Designing a minibinder for a response regulatory domain

The binder covers a surface of helices and connecting loops, where histidines and acidic residues lie among hydrophobic patches. This surface belongs to a response regulatory domain-containing protein from unclassified Elusimicrobiota.

Target sequence, possibly one domain of the protein: MAEEIKIKVIAVDDDETILDIYETGLAADGYDIKTFFSPKKAKEYFSALKPGEAPHVILMDIMMPGIDGISLMHDIHSMDNTAHVPIIAVSGLSDAATLNDALLFGAMDYMVKPFEMETLEAKIKRAFELAQKRAPKPN

The starting binder has 85 residues and meets the target with an N-terminal loop and two helices: NEEEEEFNSDFFENLEDYLLFRISFYSNEIRKLERYLARLEAEAAANGGADPATRASMARARYFIRDYREALARVQRELEELRAQ

A model of the two together, with the target as the first chain:
């Protein structure tokens, strides 16, 4: 009766060490993970997606030099095929102003670097579950 | 193969549910950003103007609201068209 869904995750971060952690750790735990070093290439990828190709969760570094991660979140939410995808903002900064901006401007949740894989996976699973529950449905 | 047959989602059973979700999402984001913008405008008035950082935040909020209003209008029209079929 229950169907197994492999959670699809896309991560955007210009820190290769973080991307390696995502790729090895999430793949080992059964996630379908794709990473982007370049925010520009990530944006191009998202804008070309067909219906049904969207990831279930996006991990977005909001402190990438040169391109505003908050603006990229906005762009993703404005696209027809990715508007629904929960975004977890990721940052090395833990101050309240940075956290509040990420949540104000579209992140569903926030994660501070450095992080433990258990914390990362819990946030991914929660974001996936919350996204499943947000759809308006008639009773 | 029409647009309805191309719709596929792990979260939504059909296109109408997805459009209803997007209407709710954009409406909520607009409302949230409008409250934020109003708060910044009130603070700026009380302080005799906004400093550059506050002006940048206000500009970002206005830009997001504009884009979300355009998206909301498009989705509302798409829903009306779907329901008229």
């Amino acid at each position: 009766m229950a169907e197994e869904i492999k959670i699809k995750v896309i991560a955007v971060d210009d820190d290769e060490t973080i991307l390696d952690i995502y790729e090895t750790g999430l793949a080992a735990d059964g996630y379908d993970i794709k990473t982007f070093f370049s925010p520009k290439k990530a944006k191009e990828y998202f804008s070309a997606l067909k219906p049904g190709e969207a990831p279930h969760v996006i991990l977005m570094d909001i402190m990438m030099p040169g391109i505003d991660g908050i603006s990229l979140m906005h762009d993703i939410h404005s696209m027809d095929n990715t508007a629904h995808v929960p975004i977890i903002a990721v940052s090395g900064l833990s101050d309240a102003a940075t956290l509040n901006d990420a949540l104000l401007f579209g992140a569903m949740d926030y994660m501070v670097k450095p992080f433990e894989m258990e914390t990362l996976e819990a946030k991914i699973k929660r974001a996936f579950e919350l996204a499943q529950k947000r759809a308006p449905k008639p009773n | 193969n029409e647009e309805e047959e191309e719709f596929n989602s792990d979260f939504f059973e059909n296109l109408e549910d997805y459009l209803l979700f997007r209407i709710s999402f954009y409406s909520n984001e607009i409302r949230k950003l409008e409250r934020y913008l109003a708060r910044l405008e009130a603070e700026a008035a009380a302080n005799g103007g906004a400093d550059p950082a506050t002006r940048a935040s206000m500009a970002r909020a206005r830009y997001f609201i504009r884009d979300y209003r355009e998206a909301l209008a498009r989705v509302q029209r798409e829903l009306e068209e779907l329901r008229a079929q």

All structures and effects on binding here come from a prediction model, so they are plausible guesses rather than measurements. Each trial mutates the template, meaning the best binder so far.

Trial 1. What does E29Q do in helix 1? Result: by the model, binding is about as likely as before. Glutamate only grazes target L104 and G106, and glutamine does likewise, also brushing F105. The template stays.

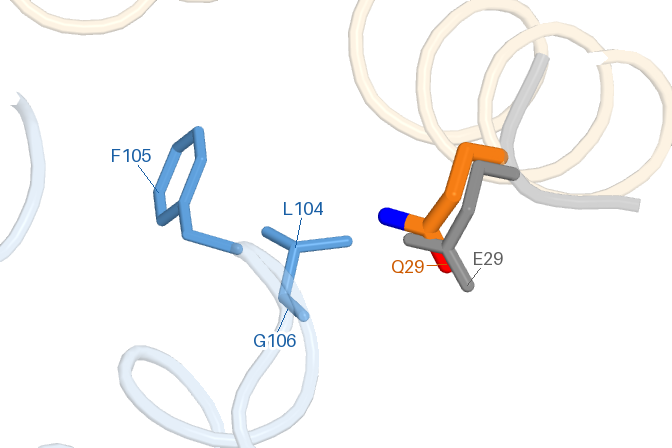
E29Q beside target L104, F105 and G106, with the old side chain gray, the new one orange and target residues blue. Each close-up shows one of several predicted models, with close polar atoms joined by dashes; the text goes by what most predictions agree on, which may be fewer bonds.

Trial 2. What about D10M in the loop with R74L in helix 2? Result: the model finds binding less likely. Methionine still rests against target H56 but loses aspartate's hydrogen bond to it, while leucine gives up the salt bridge to target D80. Either loss could be responsible.

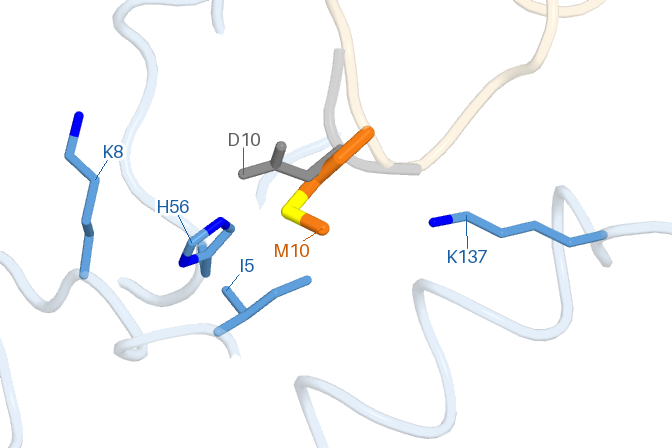
D10M with target I5, K8, H56 and K137.

Trial 3. How does Y18F in helix 1 fare? Result: this design is far less likely to bind, by the model. Tyrosine hydrogen-bonds to target H84 and the backbone of D80. Only its hydroxyl is removed, suggesting that these bonds anchor the binder, though the mutant cannot be placed reliably enough to read its contacts.

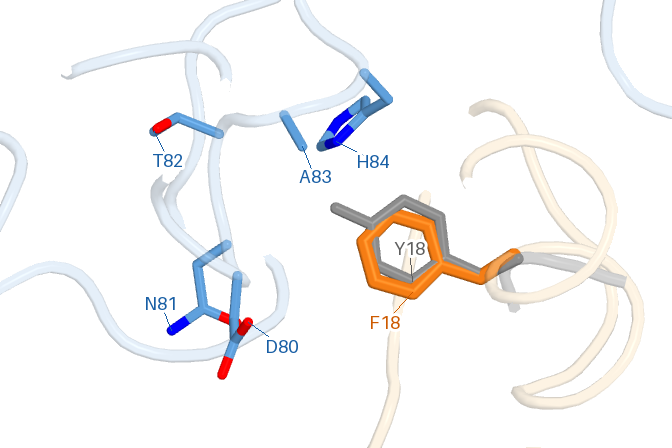
Y18F with target residues D80 through H84.

Trial 4. What follows from F21W in helix 1? Result: the model rates binding more likely. Both rings lie against target H84 and R134, but tryptophan trades P136 for A83. Its broader face may cover this patch better. W21 enters the template.

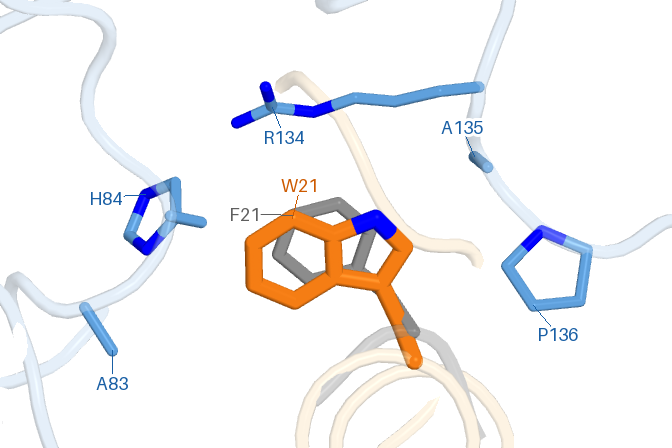
F21W with target A83, H84, R134, A135 and P136.

Trial 5. Does N1S, at the binder's tip, change anything? Result: the predicted chance of binding holds level. Neither residue has a lasting contact with the target, and the template keeps N1.

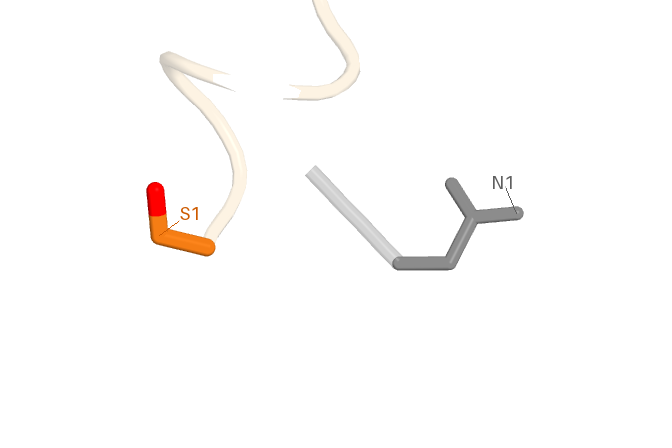
N1S, with the old binder laid onto the new pose and no target residue near enough to draw.

Trial 6. What if N1S comes with A71L in helix 2? Result: binding becomes more likely, by the model. Leucine presses against target S78, which alanine hardly reaches. Binder N8 and A61 gain packing with target G52 and F105 respectively, while binder R22 loses packing with D80 and binder R74 loses a hydrogen bond to the S78 backbone. Since N1S alone makes little difference, leucine probably supplies the gain. Both mutations join the template.

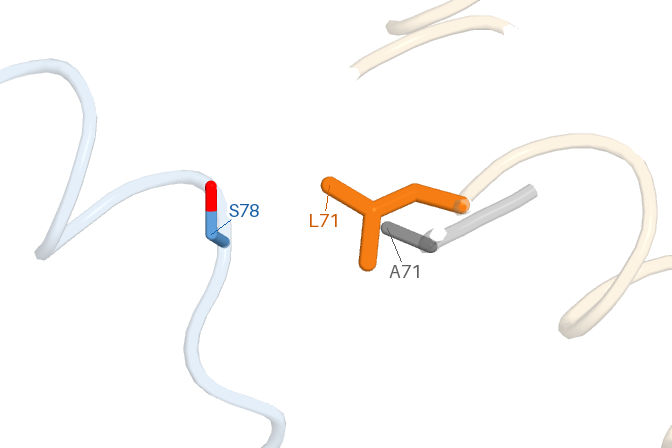
A71L beside target S78.

Trial 7. How about N8D in the loop? Result: the model sees binding as roughly equally likely. Aspartate keeps the packing and hydrogen bond with target G52 and adds contact with P51. That bond joins two backbones, which may explain the tolerance. The template is unchanged.

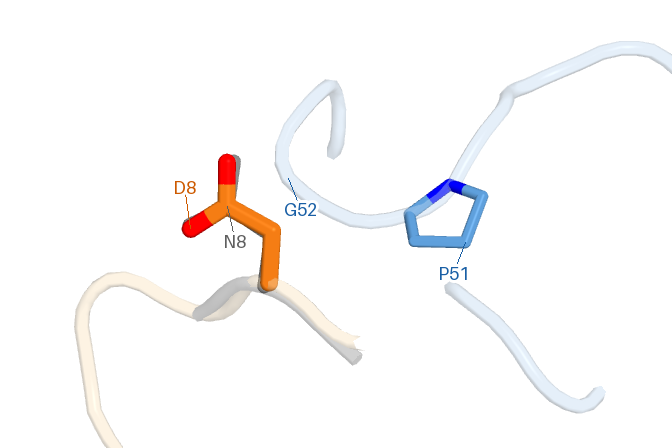
N8D with target P51 and G52.

Trial 8. What happens with Y26F in helix 1? Result: predicted binding becomes far less likely. Tyrosine hydrogen-bonds to the backbone of target H77, whereas phenylalanine merely skims that residue. Binder R22 also loses packing with target A83. The hydroxyl appears to be an important attachment.

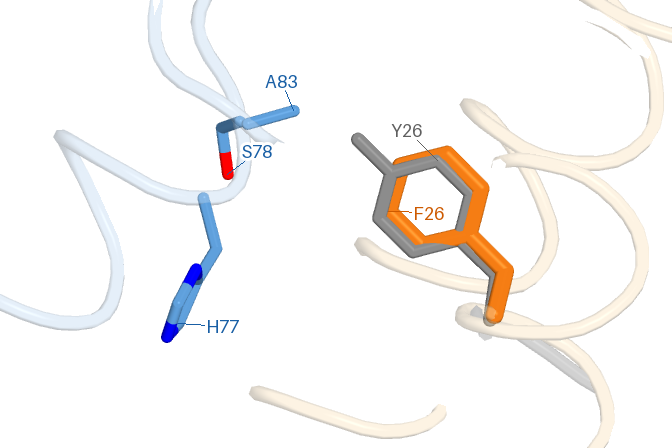
Y26F with target H77, S78 and A83.

Trial 9. What do E3S and E6S do in the loop? Result: the modelled likelihood of binding hardly moves. Neither glutamate holds the target, and of the serines only S6 brushes it, at P51. Neither mutation is kept.

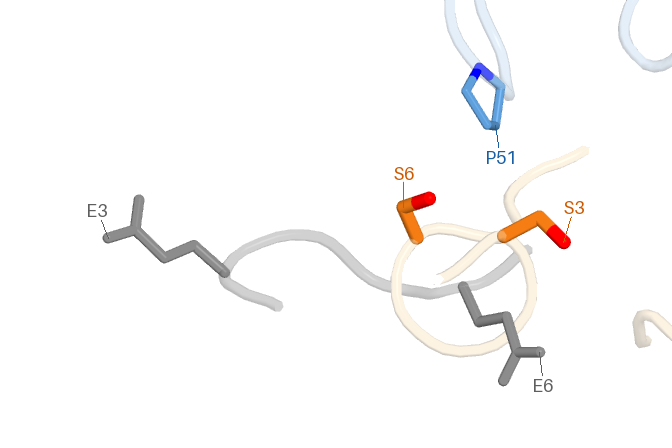
E6S and E3S with target P51.

Trial 10. Where does L71F in helix 2 lead? Result: the design is less likely to bind, by the model. Phenylalanine retains leucine's contact with target S78 and adds H74, so the contacts do not explain the decline. The ring may be too bulky here.

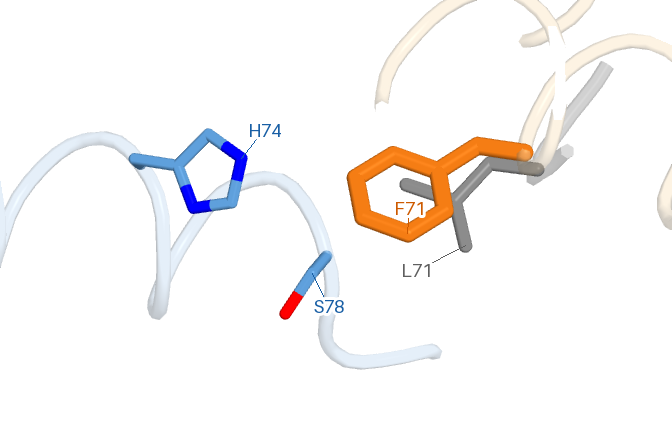
L71F with target H74 and S78.

Trial 11. What if helix 2 takes F64L and R74G? Result: the model judges binding much less likely. Leucine keeps target H74 and F105 but loses I70, and glycine removes what is now only a glancing touch on S78. Binder K32 loses its bond to target L104, and binder A61 leaves F105. Poorer hydrophobic filling or a helix loosened by glycine could each contribute.

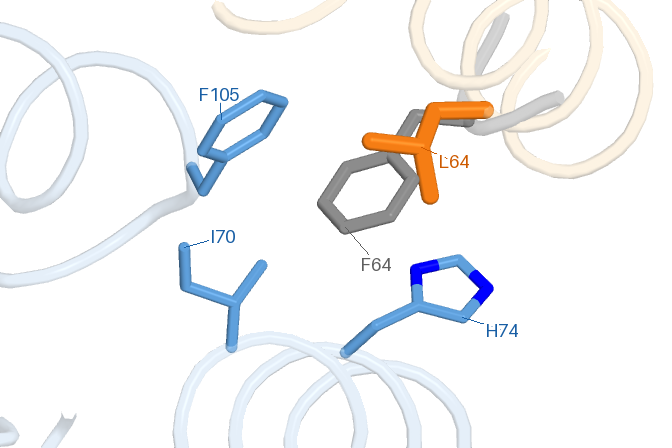
F64L with target I70, H74 and F105.

Trial 12. How do Y26K and R60K, one in each helix, fare together? Result: binding is far less likely in the prediction. K26 lacks the bond to the target H77 backbone. K60 moves its salt bridge from target D68 to D101, keeping F105 but losing I70. Binder F25, K32 and A61 also lose contacts. Trial 8 suggests that losing Y26 could suffice, leaving the effect of R60K uncertain.

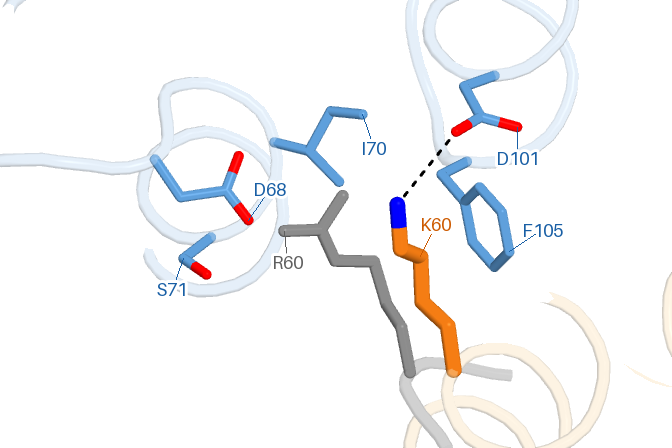
R60K with target D68, I70, S71, D101 and F105.

Trial 13. What comes of W21F with L71V? Result: the pair makes binding less likely, by the model. Phenylalanine loses target A83 and the shorter valine loses S78, although binder D67 gains a hydrogen bond to S78. This fits the earlier gains at both positions without separating them.

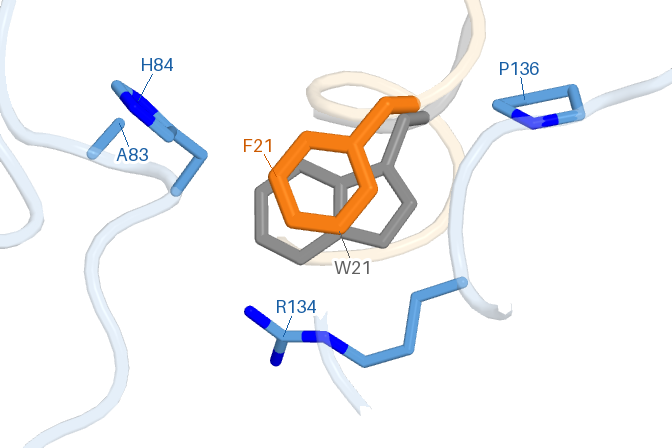
W21F with target A83, H84, R134 and P136.

Trial 14. What is the effect of K32F in helix 1? Result: the predicted chance of binding falls. Both side chains lie against target L104, but only lysine can donate hydrogen bonds to the backbone of L103 and L104. Packing alone seems a poor substitute.

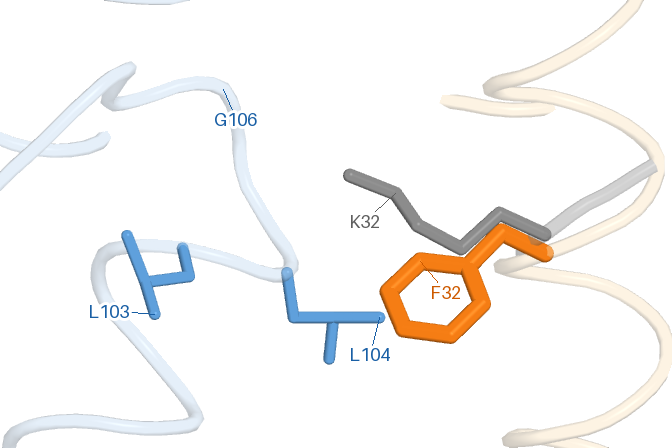
K32F with target L103, L104 and G106.

Trial 15. And F25I, in the same helix? Result: the model makes this design far less likely to bind. Phenylalanine sits against target H77, while isoleucine finds no stable partner. A flat ring probably reaches and fits the histidine better than a branched chain does.

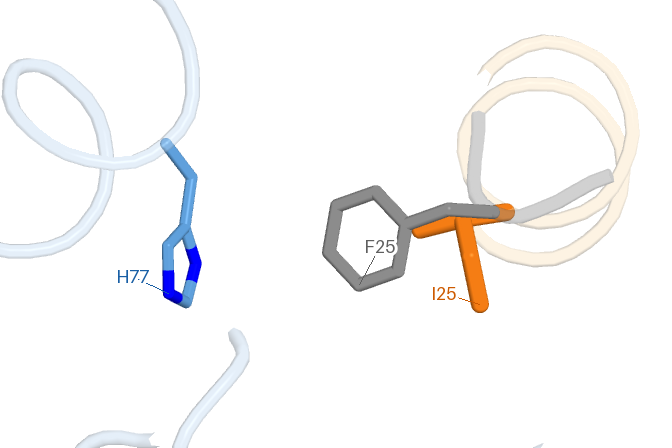
F25I beside target H77.

Trial 16. What about F11Y in the loop with Y26L in helix 1? Result: by the model, binding is much less likely. Y11 keeps phenylalanine's packing and adds a hydrogen bond to the target H56 backbone, but L26 loses hold of H77. Binder R22 gains a bond to the target S78 backbone, and binder A61 leaves F105. Given trial 8, Y26L is the likelier cause.

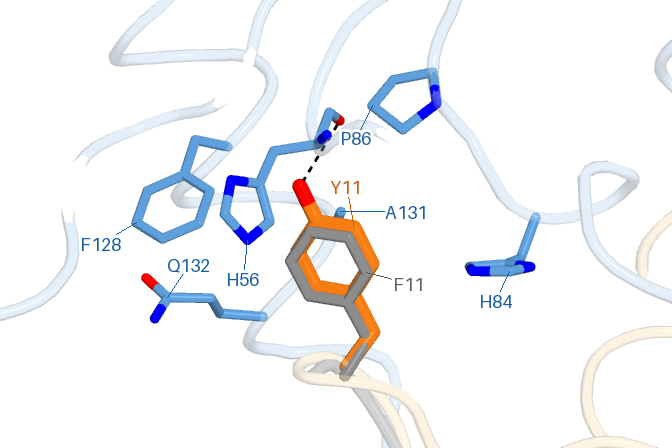
F11Y with target H56, H84, P86, F128, A131 and Q132.

Trial 17. How does F11W combine with Y18R? Result: the modelled likelihood of binding drops steeply. Tryptophan adds packing with target P86 and a hydrogen bond to H84, but arginine only grazes D80 and N81, forfeiting tyrosine's bonds. Binder N8 also lets go of target G52. Trial 3 points toward Y18R, though neither mutation is tested alone.

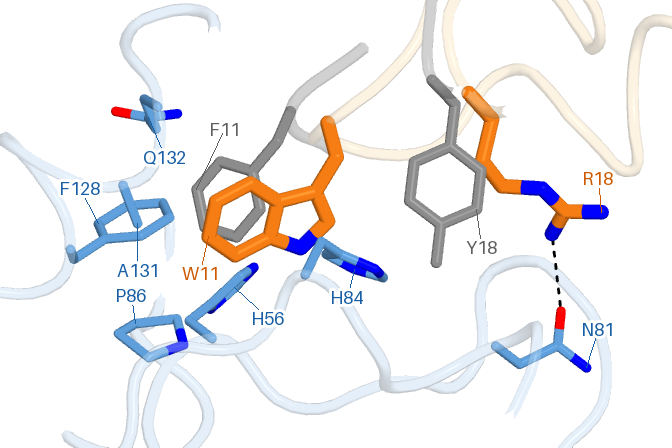
F11W and Y18R with target H56, N81, H84, P86, F128, A131 and Q132.

Trial 18. What happens when F11H accompanies Y68R in helix 2? Result: this binder is far less likely to bind, the model says. Histidine loses target H56 and F128. Arginine keeps tyrosine's packing and hydrogen bonding with target H74, adding bonds to its backbone and to S78. Binder D10 loses packing with H56, and binder K32 loses its backbone bonds. Either mutation may be at fault.

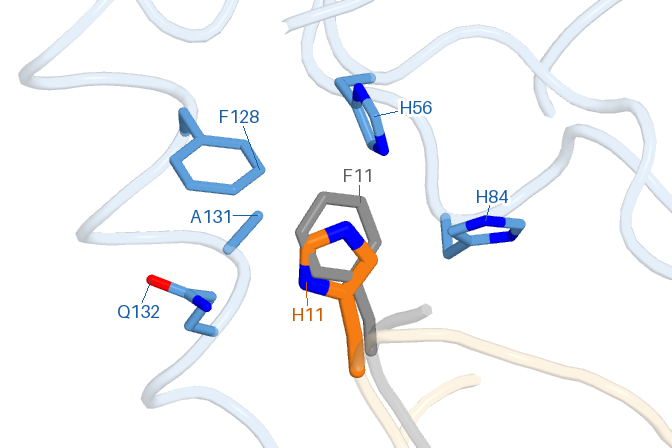
F11H with target H56, H84, F128, A131 and Q132.

The best design is the template from trial 6, carrying N1S, F21W and A71L. By the model, it is far more likely to bind than the start, and its interface is predicted with confidence.

Final sequence: SEEEEEFNSDFFENLEDYLLWRISFYSNEIRKLERYLARLEAEAAANGGADPATRASMARARYFIRDYRELLARVQRELEELRAQ

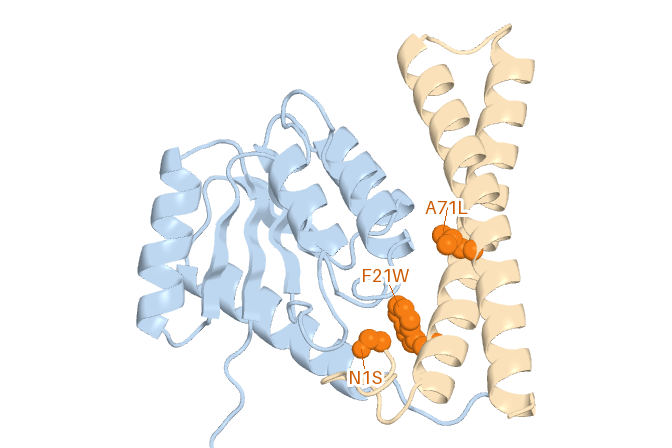
The final complex, with the target pale blue, the binder pale orange and side chains that differ from the start as orange spheres.

What, then, does this target want? In the binder's first helix, the predictions favor side chains that hydrogen-bond to the target's backbone: Y18 to D80, Y26 to H77, and K32 to L103 and L104. They also favor rings against target histidines, with F25 on H77 and W21 on H84. In the second helix, leucine at 71 reaches target S78 and does better than alanine or phenylalanine.

The best design also keeps F11 against target H56, H84 and F128, F64 on the hydrophobic I70 and F105, Y68 on H74, and R60 paired with D68, although the evidence for these comes from double mutations. Binder positions 1, 3, 6, 8 and 29 tolerate the polar swaps tried. The predictions argue against removing the hydroxyls at 18 and 26, the ring at 25 or the hydrogen bond donor at 32, and against assuming that an added contact means a better binder.